Minibinder mutations against a short-chain dehydrogenase

Target, a short-chain dehydrogenase from Ditrysia: MFSSVKCESKARMDGKTVIITGGSAGVGFEAAKDLADKGARVIIASRNETKLRKAREEIIKATGNTNVAYKQLDLSSLKSVRNFANQINTEGRVDVLINNAGAIALPDAVTTDSLNLTMQINFYGAFLLTFLLLPRLKASSPSRIINGSAAAMYLGEIDFDHWNDVGRYSIVTSLANSKLAMVLFNAELSRRLEGSGVTANTYDPFVVKDTDILTNLPGFIKEISRFFVNIIGQEKEDAGRQISYLASAPEMVNISNQHYKFCEKFLRHWSVSDTGLTRRVWEESKRLVKISAEEDWES

Starting binder: MSREYLEALLEIAKQNSDYGIYLFIKLVEEADEEEIDEIMEKFRDVMPDVLDEEEMERLRRIARRYVRRR

The two are predicted to dock like this:
């Protein structure tokens, strides 16, 4: 059932530049390694510089591709996102942006940017990063944006008066809201990118063994999660190849506004067709991350 | 959560076992001890080929322990 035979691509990525958030561990690391093996220049991005250096060394050793770089990125800080985007301006092209970073059971708190921490790490940070990199992605077209979601999104809702509240949402609902926001963002992004040669799709990595995702879970939720990971979890290498397929496969070049699971189109959340909602997610997110006039390529 | 909305979510879970995990957690977090058996029966119907009877019983024990402790 979960074989990735159709999920594998033999296409080379020579001359292509790929950015992967959450690329120093888990599924993101495995995707980075697979893309480097295909010849891409791979830039892995995450908060922990020690893990980034180790991950880079491991990818180079495993693939023989020395064109692997890392850059520090803390999605809980919009300043860090802006600094990262400025560093990317020195790259000649960006062919693929993979917004893979995500977390569950983060503290129920606001960031220094006055945004809900879970929403910021799982959504607002990726929104800002993507927004700032869109001119480069367009200049590199055909290019691809690949946005991580999760099956929890079907339990989510977007309440613009409350989506940054603390003390309001359970751990599961908080994750669900953030991953729904990613899917709604992807739908609006895809619509705004029509004709540009830049595509945007979401994916669900399913349940994956041996990742850090369970680390912060409290007792009951961790016990349930561990129980299911042991029974139905896929190998992180397989999940990584699924992301690499979306990034590299030639058949993906003109596909946009779709949701993927095991490299197949999968049920999108029903609200992605509500263009009023998706437009408002975009507009409210621009306001909340404080896009300046200088940054706003839409004006 | 209305019963009609729950039935729609359960239908999604039949085709999507990782979604079923999140739904299970959410249902148990909101449940009384008396509701656990009903949740387990709905979950059995949703994921019949994923969990055997021993695993279902282990899952039931985890859920009951949580509800009793909170």
């Amino acid at each position: 059932m979960f074989s990735s035979v159709k999920c594998e691509s033999k296409a080379r990525m020579d001359g292509k530049t790929v950015i992967i958030t959450g690329g120093s561990a888990g599924v993101g690391f495995e995707a980075a390694k697979d893309l480097a093996d295909k010849g891409a220049r791979v830039i892995i991005a995450s908060r922990n510089e020690t893990k980034l250096r180790k991950a880079r060394e491991e990818i180079i050793k495993a693939t023989g591709n020395t064109n692997v770089a890392y850059k520090q990125l803390d999605l809980s800080s919009l300043k860090s996102v802006r600094n990262f985007a400025n560093q990317i301006n020195t790259e000649g092209r960006v062919d693929v942006l993979i917004n893979n970073a995500g977390a569950i059971a983060l503290p129920d708190a606001v960031t220094t940017d006055s945004l809900n921490l879970t929403m910021q790490i799982n959504f607002y940070g990726a929104f800002l990063l993507t927004f700032l990199l869109l001119p480069r992605l367009k200049a590199s077209s055909p290019s691809r944006i690949i946005n991580g979601s999760a099956a929890a999104m079907y339990l989510g809702e977007i309440d613009f008066d409350h989506w940054n509240d603390v003390g309001r949402y359970s751990i599961v609902t908080s994750l669900a809201n953030s991953k729904l926001a990613m899917v709604l963002f992807n739908a609006e992004l895809s619509r705004r990118l029509e004709g540009s040669g830049v595509t945007a799709n979401t994916y669900d990595p399913f349940v994956v063994k041996d990742t850090d995702i369970l680390t912060n879970l409290p007792g009951f939720i961790k016990e349930i999660s561990r129980f299911f990971v042991n029974i139905i979890g896929q190998e992180k290498e397989d999940a990584g190849r699924q992301i690499s397929y979306l990034a590299s496969a030639p058949e993906m070049v003109n596909i946009s506004n779709q949701h993927y699971k095991f490299c197949e189109k999968f049920l999108r959340h029903w609200s992605v067709s509500d263009t009023g909602l998706t437009r408002r997610v975009w507009e409210e997110s621009k306001r909340l991350v404080k896009i300046s006039a200088e940054e706003d390529w839409e004006s | 959560m209305s019963r009609e909305y729950l039935e729609a979510l359960l239908e999604i879970a039949k085709q999507n076992s990782d979604y079923g995990i999140y739904l299970f957690i959410k249902l148990v977090e909101e449940a009384d001890e008396e509701e656990i058996d009903e949740i387990m029966e709905k979950f059995r119907d949703v994921m019949p080929d994923v969990l055997d009877e021993e695993e279902m019983e282990r899952l039931r024990r985890i859920a009951r322990r949580y509800v009793r402790r909170r």

All structures and outcomes were computed, not measured, with each effect judged by comparing predicted interfaces.

1. The first variant made I21M in binder helix 2, where isoleucine lay against target F228. Computed binding went up, and this became the reference. Methionine kept F228 and also reached target S225, so the longer, flexible side chain probably filled the space better.

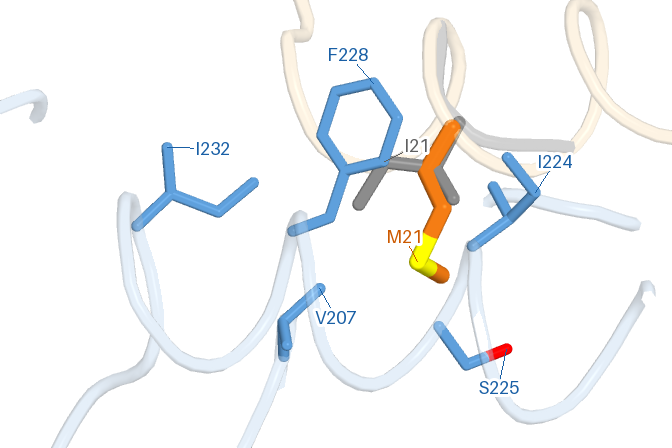
I21M, with the old side chain in gray, the new in orange, and target V207, I224, S225, F228 and I232 in blue. Each close-up shows one of several predicted models, with close polar atoms joined by dashes; the discussion ignores those that don't recur across predictions.

2. Y19N and I25V shortened two helix 2 residues. Y19 had touched target A151, Y154 and L155, and I25 target V172, I221 and I224. Computed binding fell sharply, and neither was kept. The binder could not be placed reliably, so lost hydrophobic bulk was only a plausible explanation.

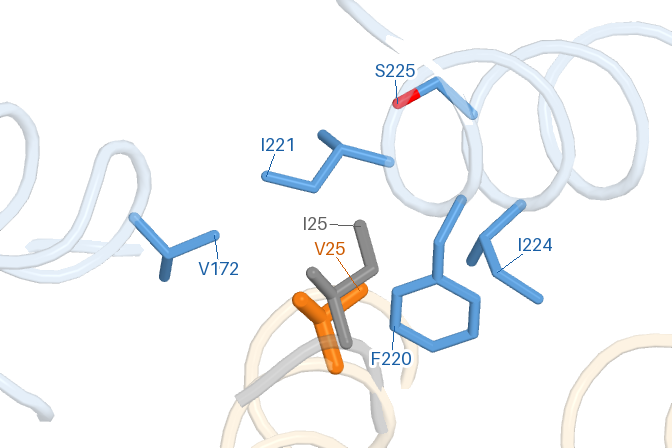
I25V among target V172, F220, I221, I224 and S225.

3. Y22F in helix 2 was paired with E55H in helix 4. Y22 had contacted target A151, A152, V172 and L175, and E55 target F227 and I231. The pair was predicted to stabilize the complex and was carried forward. Both positions kept their partners. Removing a hydroxyl or a negative charge may have suited these nonpolar surroundings, but this variant did not separate the two.

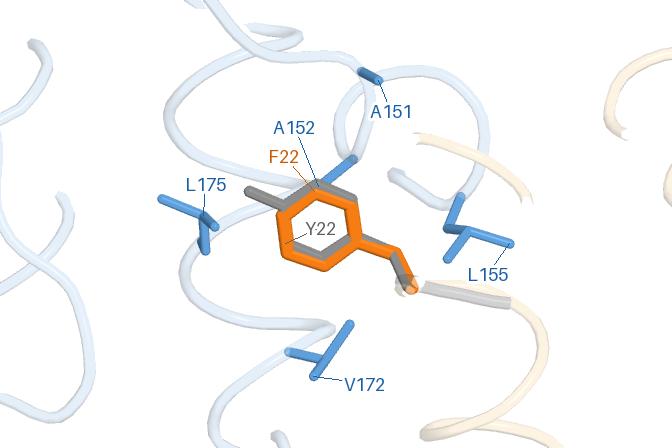
Y22F beside target A151, A152, L155, V172 and L175.

4. I62M replaced a helix 4 isoleucine resting on target F220, E223 and I224. It was predicted to weaken binding, and the reference stood. Methionine traded F220 for target F227, and binder E29 also lost F220, suggesting that covering this ring mattered in this design.

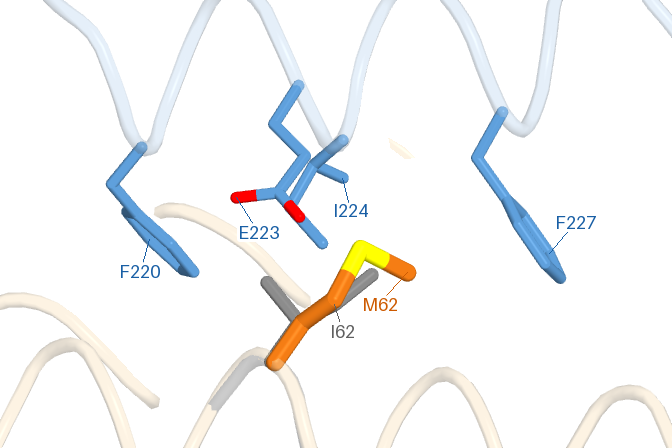
I62M with target F220, E223, I224 and F227.

5. D18M and H55V came next. In helix 2, D18 had touched target A151 and F206 and formed a salt bridge with K261, close to the like-charged D204. H55 had lain on target F227 and I231. Computed binding went down, and both were dropped. M18 met target F206, V207 and I232, while V55 retained only I231. Binder N16 also lost its hydrogen bond to target K261. The broken polar links or the smaller residue at 55 could have been responsible.

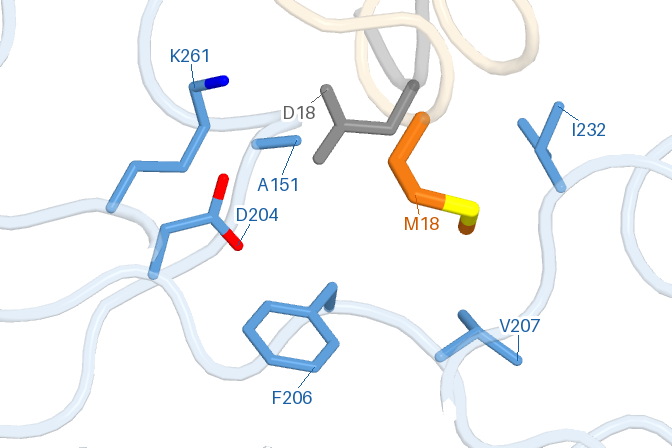
D18M near target A151, D204, F206, V207, I232 and K261.

6. F22Q and L23F altered neighbours in helix 2. F22 had sat among target A151, A152, V172 and L175, whereas L23 only grazed target L155. The variant was predicted to destabilize the complex greatly and was discarded. Q22 held only A152, adding a hydrogen bond to its backbone, and F23 stayed peripheral. Putting a polar amide in a hydrophobic pocket was the likelier cause, though it was not tested alone.

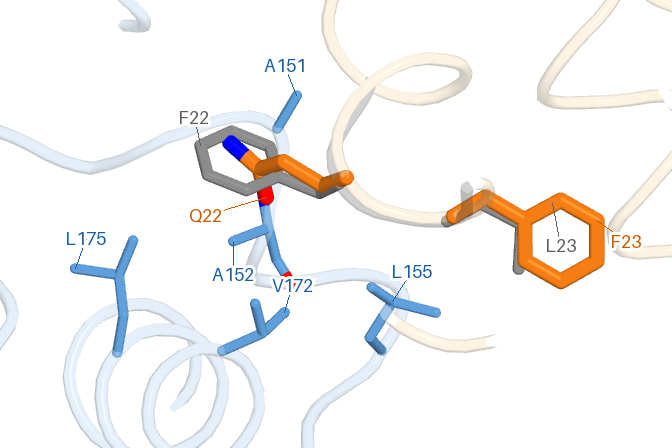
F22Q and L23F with target A151, A152, L155, V172 and L175.

7. L59D and R65A changed helix 4, where L59 had leaned on target F227 and F228 and R65 had formed a salt bridge with target E223. Computed binding dropped steeply, leaving the reference in place. The binder shifted, with D59 just brushing target F220 and A65 lacking a stable partner. A carboxylate probably fitted poorly against the aromatic rings, and the missing bridge may have added to the cost.

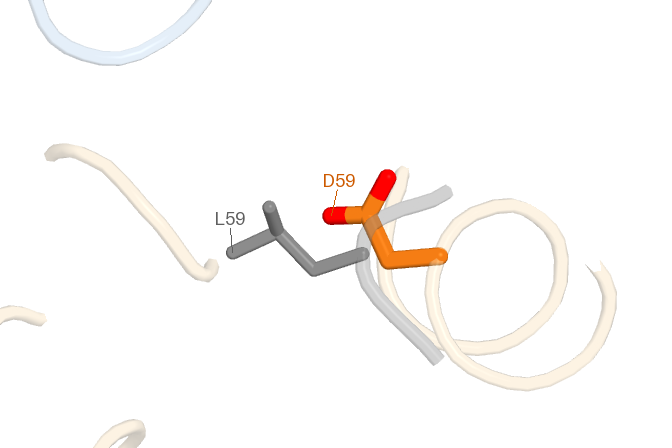
L59D, with the old binder superimposed on the new pose.

8. L51M, in the loop before helix 4, accompanied I62L. L51 had touched target F227 and F228, and I62 target F220, E223 and I224. The mutations were predicted to weaken binding and were not kept. M51 contacted target F227 and I231 but not F228, while L62 exchanged F220 for F227. Either lost aromatic contact might have mattered.

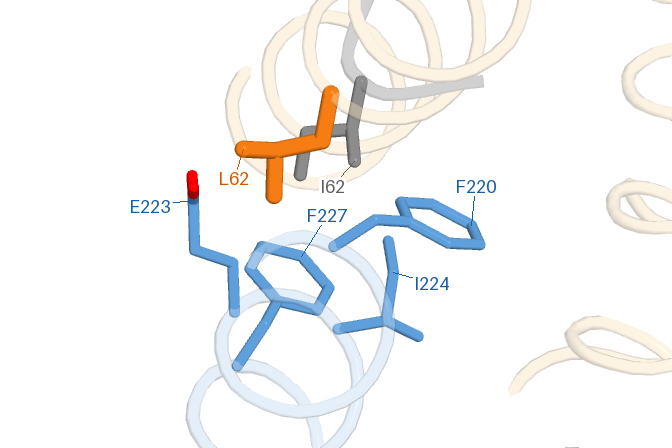
I62L beside target F220, E223, I224 and F227.

9. Y5R in helix 1 was combined with K26Y in helix 2. Y5 had no consistent partner, while K26 had touched target L155 and hydrogen-bonded to T173. Computed binding rose, making this the reference. Y26 lay against both L155 and T173, and R5 skimmed target E157 and W270. The ring's broader surface may have outweighed the lost hydrogen bond, though a positive charge near E157 could also have helped.

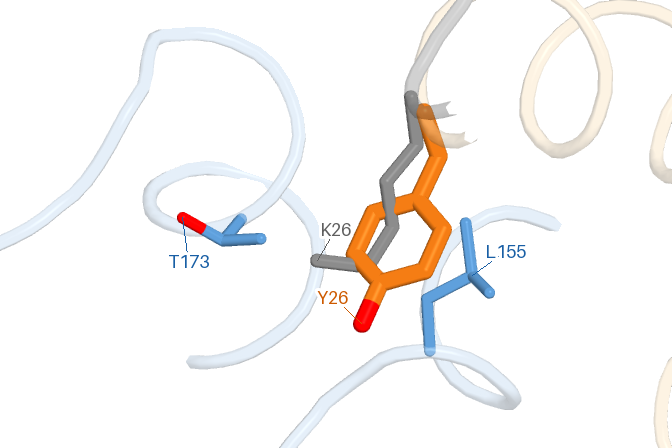
K26Y with target L155 and T173.

10. A8R in helix 1 and P48S in the loop after helix 3 changed two residues without lasting target contacts. Together they were predicted to strengthen binding, and both were adopted. R8 reached target W270, while S48 still had no regular partner. Arginine lying against tryptophan was a plausible source of the gain, although an effect on the loop could not be excluded.

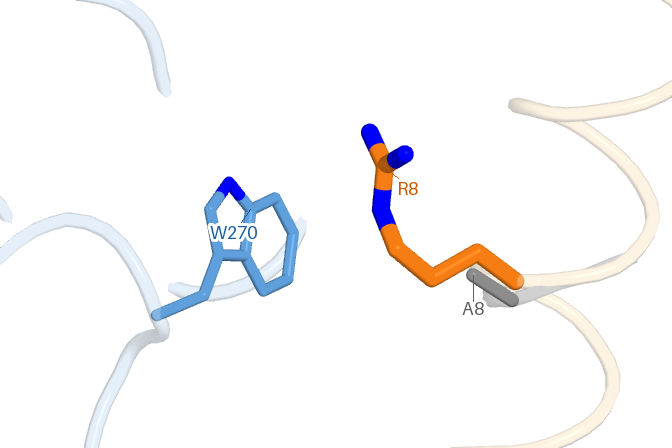
A8R and target W270.

11. Q15I, in the loop after helix 1, came with the reversion F22Y. Q15 had brushed target F266, and F22 had contacted target A151, A152, V172 and L175. Computed binding went down, so the reference was retained. I15 settled against F266, Y22 kept all four partners, and binder S17 lost target I232. These small changes did not clearly explain the decline.

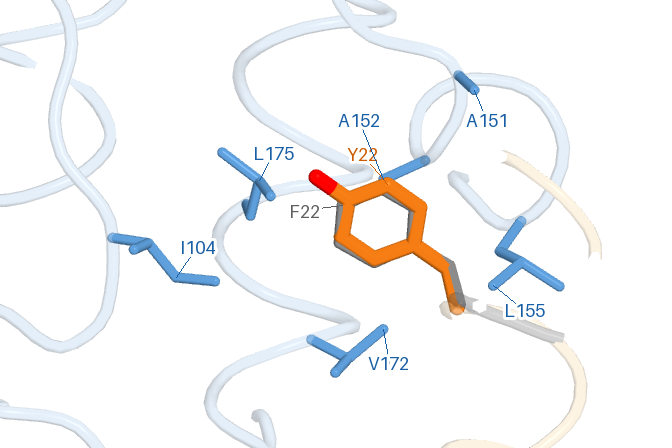
F22Y among target I104, A151, A152, L155, V172 and L175.

12. F22Y was then made alone, in the same pocket of target A151, A152, V172 and L175. Computed binding was essentially unchanged, and F22 stayed. Tyrosine made the same contacts, so the pocket appeared to accept either ring. This pointed to Q15I as the liability in variant 11 and, less directly, to E55H as the benefit in variant 3.

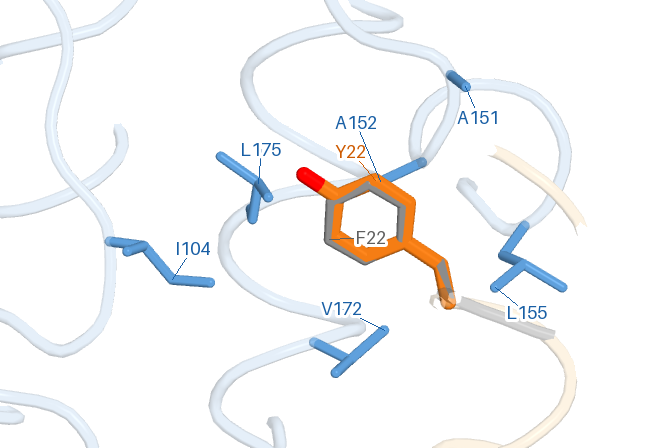
F22Y alone, with target I104, A151, A152, L155, V172 and L175.

13. D18E was joined by R58T in helix 4. D18 had touched target A151 and F206 and paired with K261, and R58 had rested on target F227. The variant was predicted to destabilize the complex and was set aside. E18 added target V207 but lost the salt bridge while remaining near target D204, and T58 kept F227. The longer acid may have suffered repulsion without a compensating attraction.

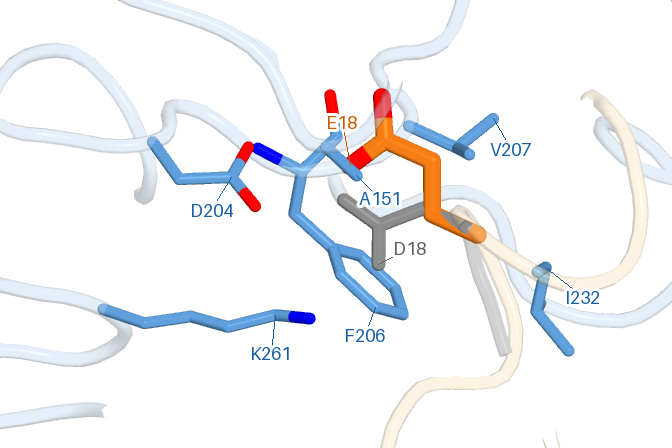
D18E near target A151, D204, F206, V207, I232 and K261.

14. Y19L was tried with F22Y. Y19 had covered target A151, Y154 and L155, next to F22 in its pocket. Predicted binding held about level, and the reference remained. L19 kept A151 and Y154, Y22 preserved the pocket contacts, and binder R5 gained hydrogen bonds to the backbone of target L155 and G156. Leucine apparently supplied enough nonpolar surface, perhaps with compensation from R5.

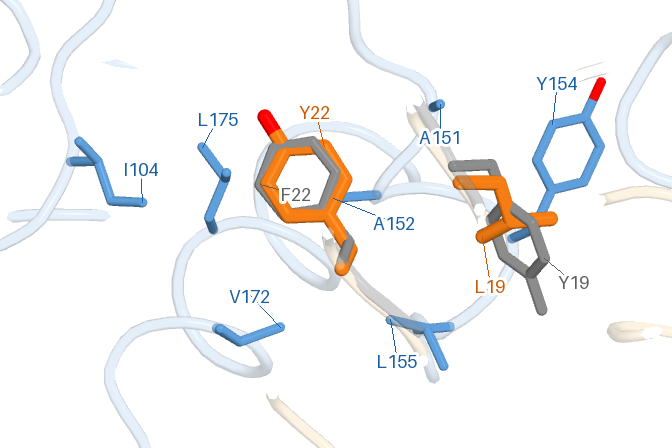
F22Y and Y19L with target A151, A152, Y154, L155, V172 and L175.

15. R58T and I62M were combined, at positions that had touched target F227 and target F220, E223 and I224, respectively. Computed binding hardly moved, and neither was adopted. T58 kept F227, while M62 again lost F220. The contacts did not explain why I62M was tolerated here but not in variant 4. The result did make D18E the likelier problem in variant 13.

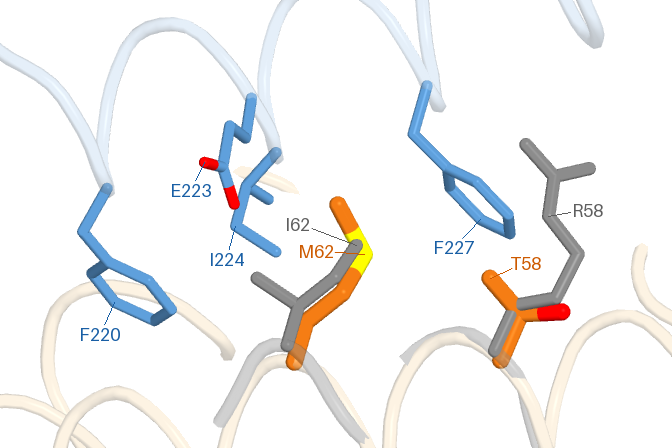
I62M and R58T beside target F220, E223, I224 and F227.

16. L59V and R65Y replaced the leucine on target F227 and F228 and the arginine paired with target E223. They were predicted to weaken binding severely and were rejected. V59 reached only F227, and Y65 found no steady partner. As in variant 7, both the F228 contact and the salt bridge disappeared, so either or both could have caused the loss.

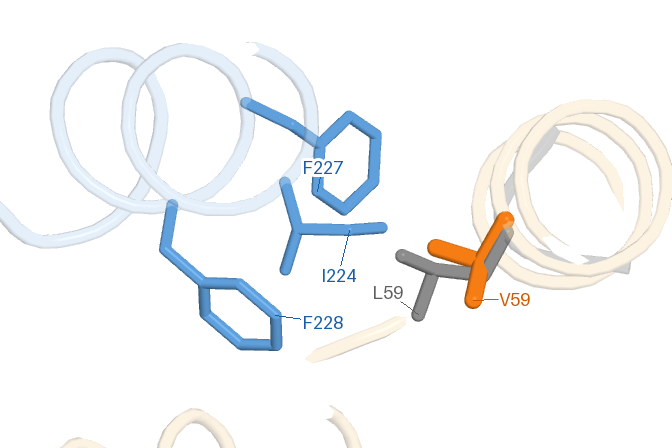
L59V with target I224, F227 and F228.

The best design was variant 10, carrying Y5R, A8R, I21M, Y22F, K26Y, P48S and E55H. Its interface was confidently modelled, and its computed binding was far above that of the start.

Final binder: MSRERLERLLEIAKQNSDYGMFLFIYLVEEADEEEIDEIMEKFRDVMSDVLDEEHMERLRRIARRYVRRR

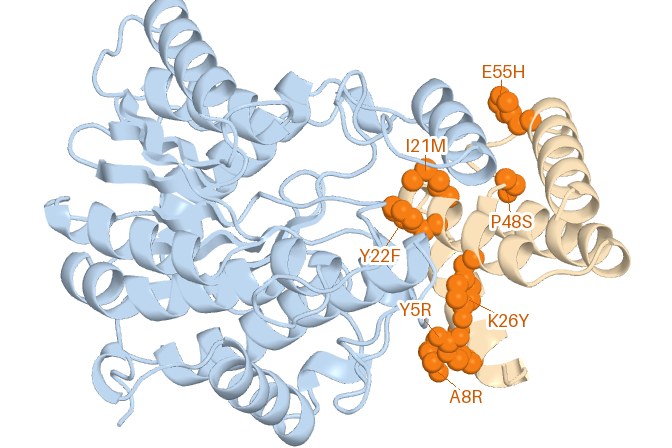
The final complex, with the target in pale blue, the binder in pale orange and the mutated side chains as orange spheres.

Overall, the predictions favored a broad hydrophobic face edged with charged residues. On binder helix 2, that meant phenylalanine or tyrosine at 22 for the pocket of target A151, A152, V172 and L175, tyrosine or leucine at 19 against target Y154, methionine at 21 toward target S225 and F228, and isoleucine retained at 25. Binder L51, H55, L59 and, less strictly, I62 covered the target helix bearing F220, F227 and F228.

At the edges, the predictions favored keeping binder D18 paired with target K261 and binder R65 with target E223. Binder Y26 on target L155 and T173, R5 in a salt bridge with target E157 in the final model, and R8 on target W270 all belonged to improved variants, though none was tested alone. The predictions disfavored variants with polar amides at 19 or 22, a shorter or charged residue at 59, isoleucine at 15, or either the D18 or R65 bridge broken, with the caution that these changes all came in pairs of mutations.